Client: The binder covers a mostly helical surface of an HxlR family transcriptional regulator from Streptomyces, where leucines and aromatic rings lie among charged side chains.

The target is: MGCTRVLDMNTCGVTAAITVIDGKWKTSLLWLLEAGPQRPGELRRQLPGLSEKVLTEALRAMEADGLVHREVHDVLPLKTVYSLTAFGRELSELLAPLSDWGHRHMEKQAAS

The starting minibinder, 72 residues long, is: YGELLLALLEMAARAFAAARRASGDPSVTEEFREMLRRFLASEPSSDEEALDTFRREVRAFLRRFGVPPDAQ

A model of the two together, with the target as the first chain:
Amino acid sequence: MGCTRVLDMNTCGVTAAITVIDGKWKTSLLWLLEAGPQRPGELRRQLPGLSEKVLTEALRAMEADGLVHREVHDVLPLKTVYSLTAFGRELSELLAPLSDWGHRHMEKQAAS
Amino acid sequence: YGELLLALLEMAARAFAAARRASGDPSVTEEFREMLRRFLASEPSSDEEALDTFRREVRAFLRRFGVPPDAQ
Repeated sequence: MGCTRVLDMNTCGVTAAITVIDGKWKTSLLWLLEAGPQRPGELRRQLPGLSEKVLTEALRAMEADGLVHREVHDVLPLKTVYSLTAFGRELSELLAPLSDWGHRHMEKQAAS
Repeated sequence: YGELLLALLEMAARAFAAARRASGDPSVTEEFREMLRRFLASEPSSDEEALDTFRREVRAFLRRFGVPPDAQ
């Protein structure tokens, strides 16, 4: 948890939303890409509220970790397509229970 | 949520990647899945307990496949 629930309401709301969105988008991106290669615009349409900047940051971090492969298809304008590596697909499946646990854990802490 | 879950996911991803690099043994995936199952069954009650438990599990998992703790 990156913030306290009471003392950081003004900052915590923004920080918590950014943190949840950032983590949610990475997990969501892993699962969306299981369906096959997709362009950033296609990913954004399936994830309402995801800005291009946040999407790009998430995808580049995932590329650096070896989870996705980035490919450029067109010269003008450049089109980028992302797909899961074999490693990314295996990891996505293995991490799903931990991600589900993480969401339940946060809900339980909030309810307390 | 975010900091605890992200830390756990990063540790898990790094550990799995390191073990797969160190071993071509297909049991790496099964052992990794069992490690996660054990962590989830522990039902940690605080962020500190979750981190401590998960670090211990990851360290044991890496040692099983010959990966030094805190190193590649």

Consultant: All the structures and binding outcomes we discuss are computed, not measured. Each variant is compared with the parent, meaning the best design so far.

Client: Binder Phe39, in helix 2, rests against target Leu98 and Trp101, while Phe54, in helix 3, grazes Leu98. Is the variant with F39R and F54V predicted to be the better binder?

Consultant: No, it is predicted worse, so the parent stays. No reliable pose emerges. A charge beside those hydrophobic residues could be costly, as could the smaller valine, but the replacements cannot be separated.

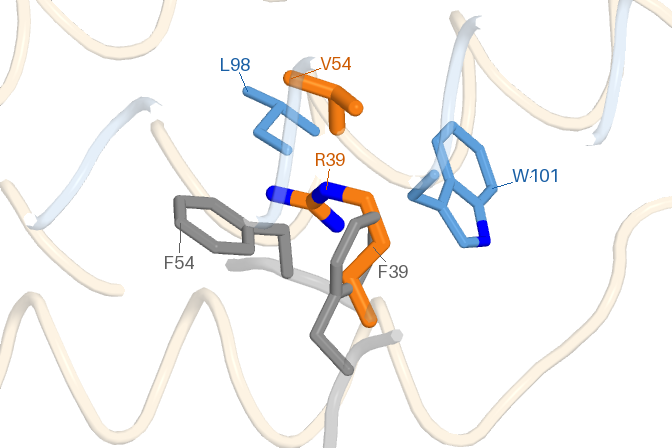
F39R and F54V near target Leu98 and Trp101, with old side chains gray, new ones orange and target residues blue. Throughout, dashed lines are the polar contacts of just the one model drawn; the discussion ignores those that don't recur across predictions.

Client: Phe32, in binder helix 2, lies against target Leu94. If the binder carried F32N, would binding get stronger?

Consultant: No, it would be expected to weaken. The variant's placement is uncertain, but a small polar amide is probably a poor substitute for a ring covering a leucine.

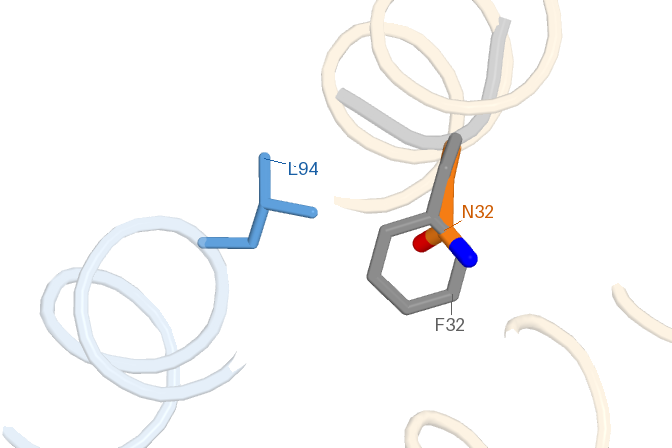
F32N beside target Leu94, with the variant overlaid on the parent's pose.

Client: Leu4, in binder helix 1, meets target Trp101, and Phe39 meets both Leu98 and Trp101. Does the variant with L4S and F39L hold on more tightly?

Consultant: Seemingly not; its predicted grip stays similar. Ser4 only brushes target Met106, and Leu39 hardly reaches the ring's former partners. The binder shifts, losing the hydrogen bond from its Asp47 to target His105, while its Leu5 and Leu9 gain target His103 and Ser99. Those gains may offset the losses.

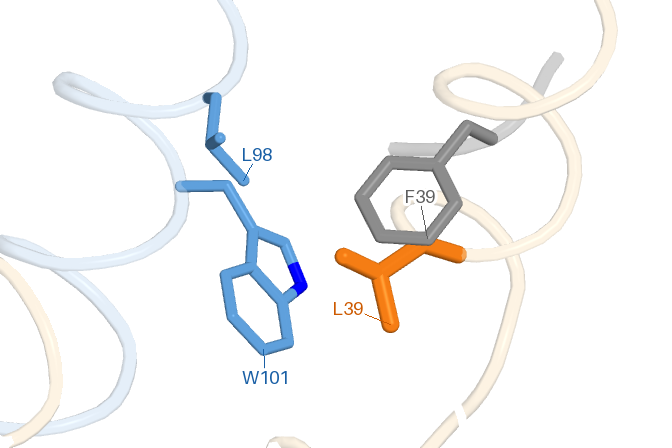
F39L beside target Leu98 and Trp101.

Client: Pro44, in a binder loop, also touches target Trp101. Tell me whether P44L improves affinity.

Consultant: No, predicted affinity is steady. Leu44 finds no lasting partner, which suggests that the proline's contact contributes little.

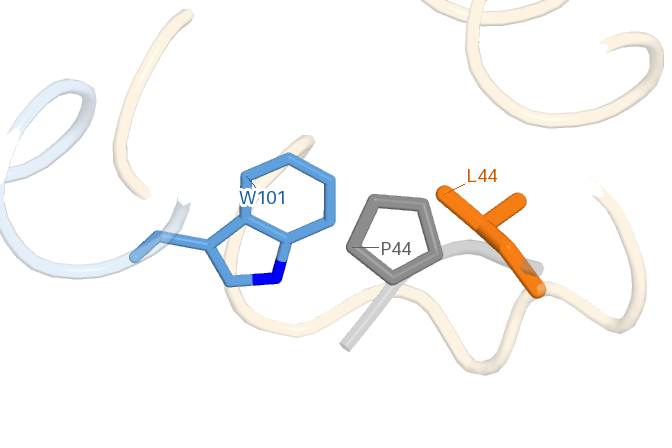
P44L near target Trp101.

Client: In binder helix 1, Ala12 skims target Leu95 and Leu98, and Phe16 sits among Phe87, Glu90, Leu91 and Leu94. Where does A12S with F16N land relative to the parent?

Consultant: On par, by prediction. Ser12 lightly touches target Leu91, Leu95 and Leu98, while Asn16 keeps only Leu91. In a shifted pose, binder Phe39 leaves target Leu98, but binder Leu5, Ala17 and Thr29 pick up Leu98, Asp65 and Phe87, respectively. That rearrangement may compensate for the missing ring.

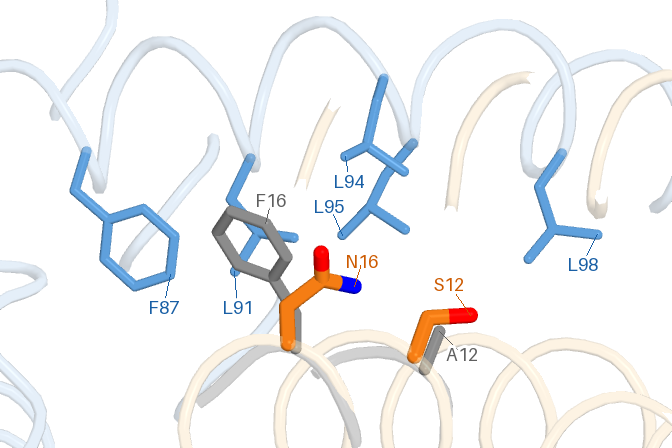
F16N and A12S near target Phe87, Leu91, Leu94, Leu95 and Leu98, with the parent overlaid on the new pose.

Client: Asp47, in binder helix 3, hydrogen-bonds to target His105. Is the D47P variant predicted to bind better?

Consultant: No, it is predicted comparable. Pro47 has no stable contact, and binder Leu4 leaves target Trp101. In possible compensation, binder Tyr1 and Leu9 reach target Gln109 and Trp31, and binder Arg21 forms a salt bridge with Asp65.

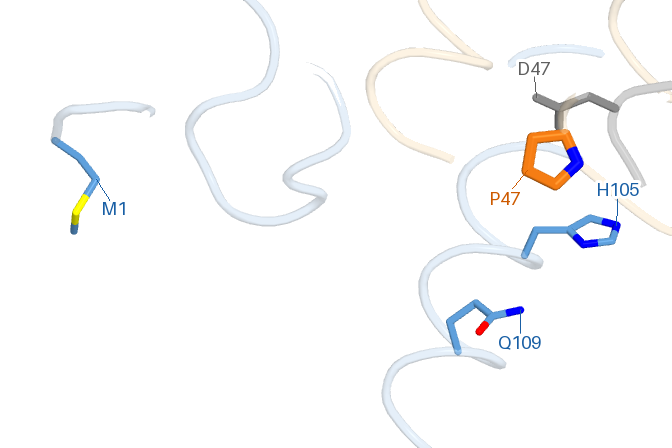
D47P with target Met1, His105 and Gln109.

Client: If that same partner of target His105 took the opposite charge, through D47K, would binding get stronger?

Consultant: No, modelled binding stays about the same. Lys47 has no settled partner; binder Phe54 gains target Leu98, and Leu4 again loses Trp101. Both replacements suggest the hydrogen bond is dispensable.

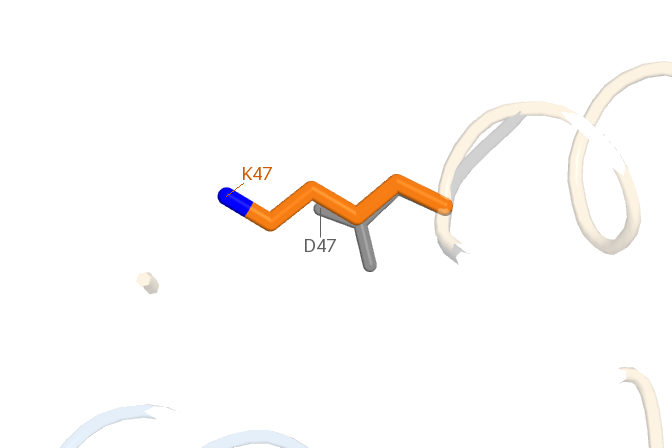
D47K with the parent overlaid on the new pose and no target residue close enough to draw.

Client: Ala13, in binder helix 1, touches target Leu91, and Phe39 covers Leu98 and Trp101. Does A13M with F39Y hold the target more tightly?

Consultant: Seemingly not; the computed grip is similar. The pose moves, but Met13 and Tyr39 keep the same partners. Both sites appear to accept more bulk without profiting from it.

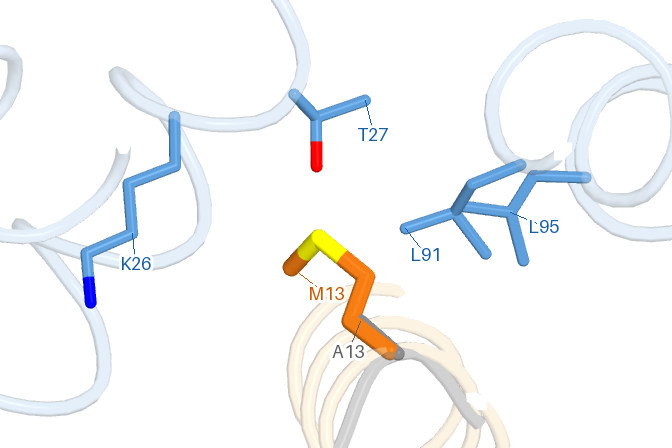
A13M near target Lys26, Thr27, Leu91 and Leu95, with the parent overlaid on the new pose.

Client: Thr29, in binder helix 2, hydrogen-bonds to target Glu90 and leans on Leu94. Does T29H improve affinity?

Consultant: No, predicted affinity holds level. His29 touches both residues without the hydrogen bond. As the binder shifts, its Leu4 loses target Trp101 and its Glu10 forms a salt bridge with Lys26, perhaps an even trade.

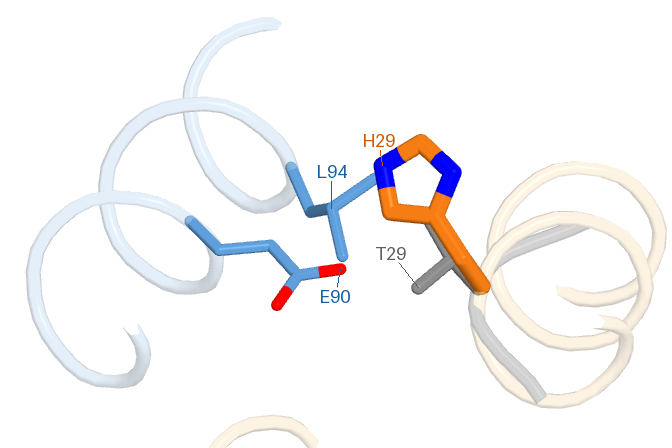
T29H beside target Glu90 and Leu94, with the parent overlaid on the new pose.

Client: Leu8, in binder helix 1, nestles against target Leu98 and Trp101, and Phe32 against Leu94. Where does L8V with F32W land?

Consultant: Below the parent in predicted binding, so we still keep the starting design. There is no dependable pose to inspect. Valine may be too short or tryptophan too bulky, and either could account for the drop.

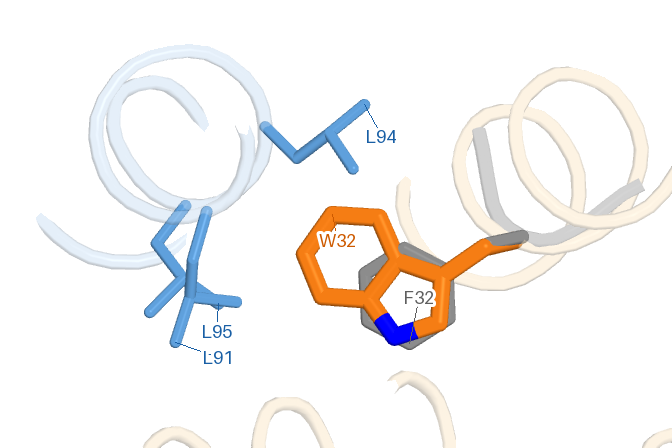
F32W near target Leu91, Leu94 and Leu95, with the variant overlaid on the parent's pose.

Client: In binder helix 1, Leu6 just reaches target Thr19 and Gly23, while Ala17 touches Phe87. Is the variant with L6I and A17I predicted to be the better binder?

Consultant: Yes, it is predicted better, and both replacements carry forward. Ile6 fits against target Val20, Gly23 and Lys24. Ile17 keeps Phe87 and adds Asp65 and Leu67, while binder Arg21 gains a salt bridge with Asp65. Fuller packing toward both ends of the helix probably helps, though neither replacement can take the credit alone.

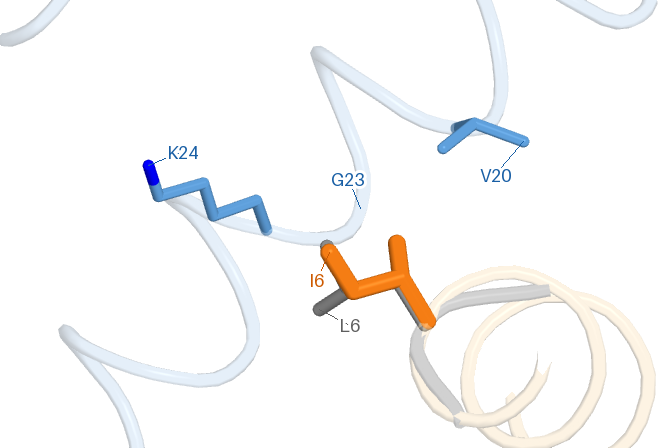
L6I beside target Val20, Gly23 and Lys24, with the previous parent overlaid on the new pose.

Client: In this parent, Glu10 of helix 1 touches target Thr19, and Leu40 of helix 2 meets Pro97 and Trp101. With E10S and L40A, would binding get stronger?

Consultant: Yes, it is expected to strengthen, and this variant becomes the parent. Ser10 grazes target Gly23 and Thr27. Ala40 keeps Pro97, and its backbone hydrogen-bonds to target Arg104. Binder Leu36 and Ala50 gain target Leu95 and Trp101, although Phe16 loses Glu90. Together, the smaller side chains may let the helices settle closer to the target.

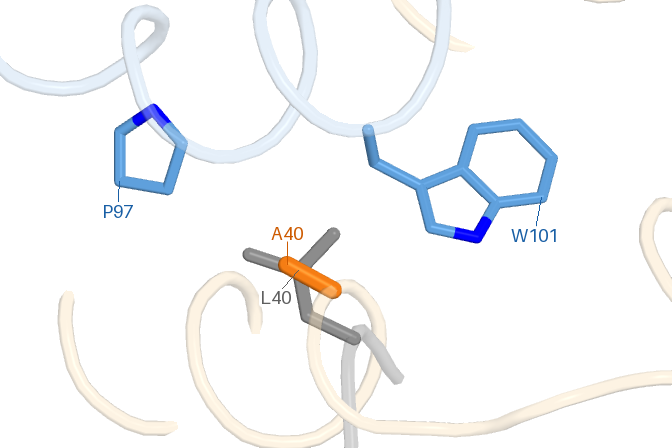
L40A beside target Pro97 and Trp101.

Client: In binder helix 1, Gly2 brushes target Met106, while Arg20 lies on Phe87 and forms a salt bridge with Glu90. Does G2H with R20L hold on more tightly?

Consultant: Seemingly not; its predicted grip loosens. His2 rests on Met106 and Leu20 retains Phe87, but the salt bridge is gone. Leucine can mimic arginine's hydrocarbon stem but not its charge, a plausible cause, although the histidine may also contribute.

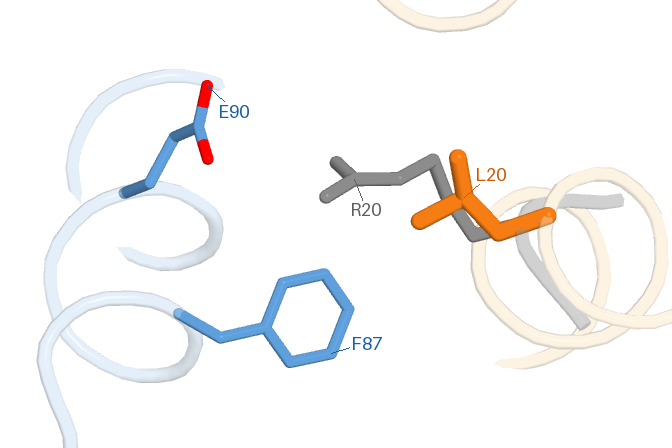
R20L beside target Phe87 and Glu90.

Client: Tyr1, at the binder's tip, now touches target Lys24. Arg21, in helix 1, lies against target Asp65, forms a salt bridge with it and hydrogen-bonds to the backbone of Ala64. Does Y1I with R21M improve affinity?

Consultant: No, computed affinity drops. Ile1 and Met21 make only glancing contact with target Met106 and Asp65, respectively. Binder Leu9 also loses target Trp31, and Ala40 loses Pro97. The loss of arginine's polar bonds is a likely cause, though this pair does not isolate it.

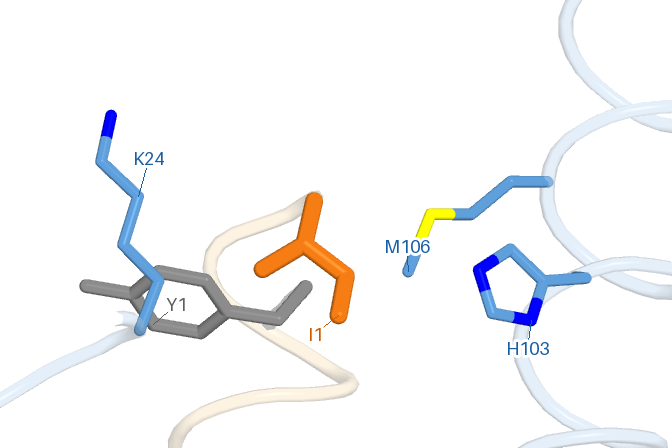
Y1I with target Lys24, His103 and Met106.

Client: Binder Ile6 currently sits against target Gly23, Lys24 and Thr27. Where does I6F land relative to the parent?

Consultant: On par in the predictions, so isoleucine stays. Phe6 keeps Gly23 and Lys24 but not Thr27. The larger ring apparently finds nothing more to grip here.

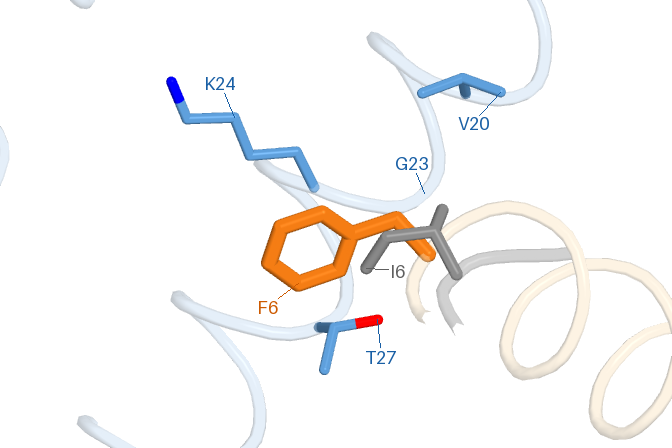
I6F near target Val20, Gly23, Lys24 and Thr27.

Client: In binder helix 2, Leu36 meets target Leu95, while Ala40 touches Pro97 and bonds through its backbone to Arg104. Is L36A with A40G predicted to bind better?

Consultant: No, it is predicted worse. Ala36 makes no lasting contact, Gly40 only skims target Trp101 and Arg104, and binder Leu8 loses target Leu98. The trimming probably removes useful packing, and glycine may also loosen the helix.

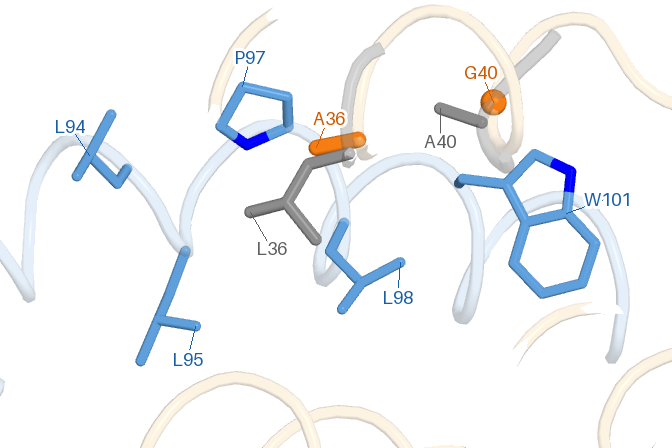
A40G and L36A near target Leu94, Leu95, Pro97, Leu98 and Trp101.

Client: Binder Tyr1 still rests on target Lys24. If the binder carried Y1S, would binding get stronger?

Consultant: Yes, it is predicted to get much stronger, and the replacement is kept. Ser1 only brushes target Met106 and Gln109, while binder Phe16 regains target Glu90. These contacts do not explain so large a gain. Possibly a small polar residue suits the chain's end better than a bulky one.

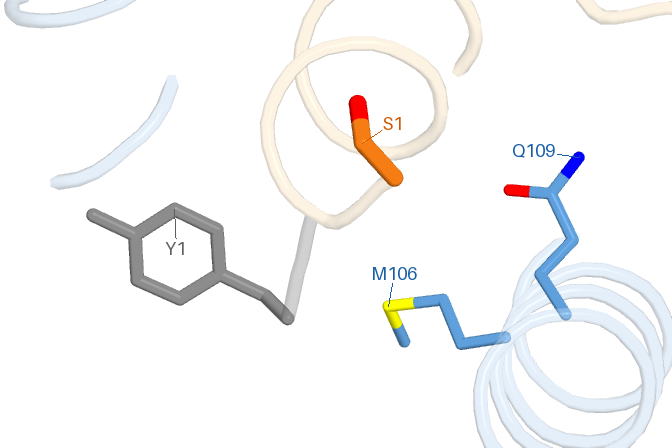
Y1S near target Met106 and Gln109, with the previous parent overlaid on the new pose.

Client: Which design is best overall?

Consultant: The one carrying Y1S, L6I, E10S, A17I and L40A, which is predicted to bind far better than the start, with a confidently modelled interface.

Its sequence is: SGELLIALLSMAARAFIAARRASGDPSVTEEFREMLRRFAASEPSSDEEALDTFRREVRAFLRRFGVPPDAQ

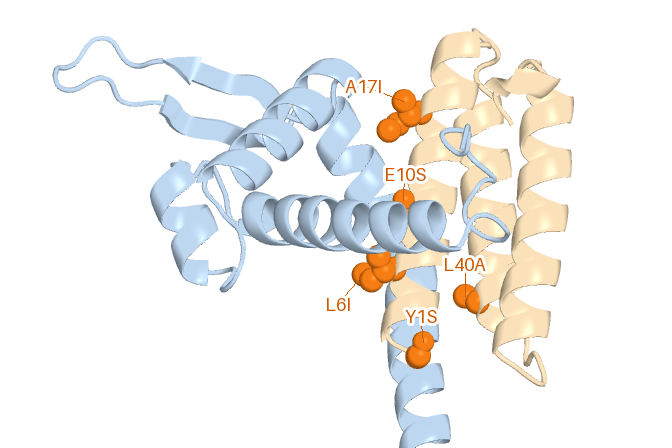
The final complex, with the target pale blue, the binder pale orange and side chains that differ from the start as orange spheres.

Client: What does this target want from a binder?

Consultant: The predictions favor hydrophobic cover over target Leu91, Leu94, Leu95, Leu98 and Trp101, supplied by binder residues including Leu8, Leu9, Phe16, Phe32, Leu36 and Phe39. Of these, only Phe32 is supported by a single replacement. At the rim, they favor binder Arg20 and Arg21 facing target Glu90 and Asp65, though that evidence comes from paired changes.

They also favor isoleucines at binder positions 6 and 17 together, small residues at 10 and 40 together and, most clearly, serine at 1. Binder positions 29, 44 and 47 appear tolerant, and even Phe16 can give way in a variant whose pose shifts.

The predictions argue against asparagine at binder position 32, and against the pairs that put arginine at 39 with valine at 54, combine valine at 8 with tryptophan at 32, remove either rim arginine, or pare 36 and 40 down to alanine and glycine.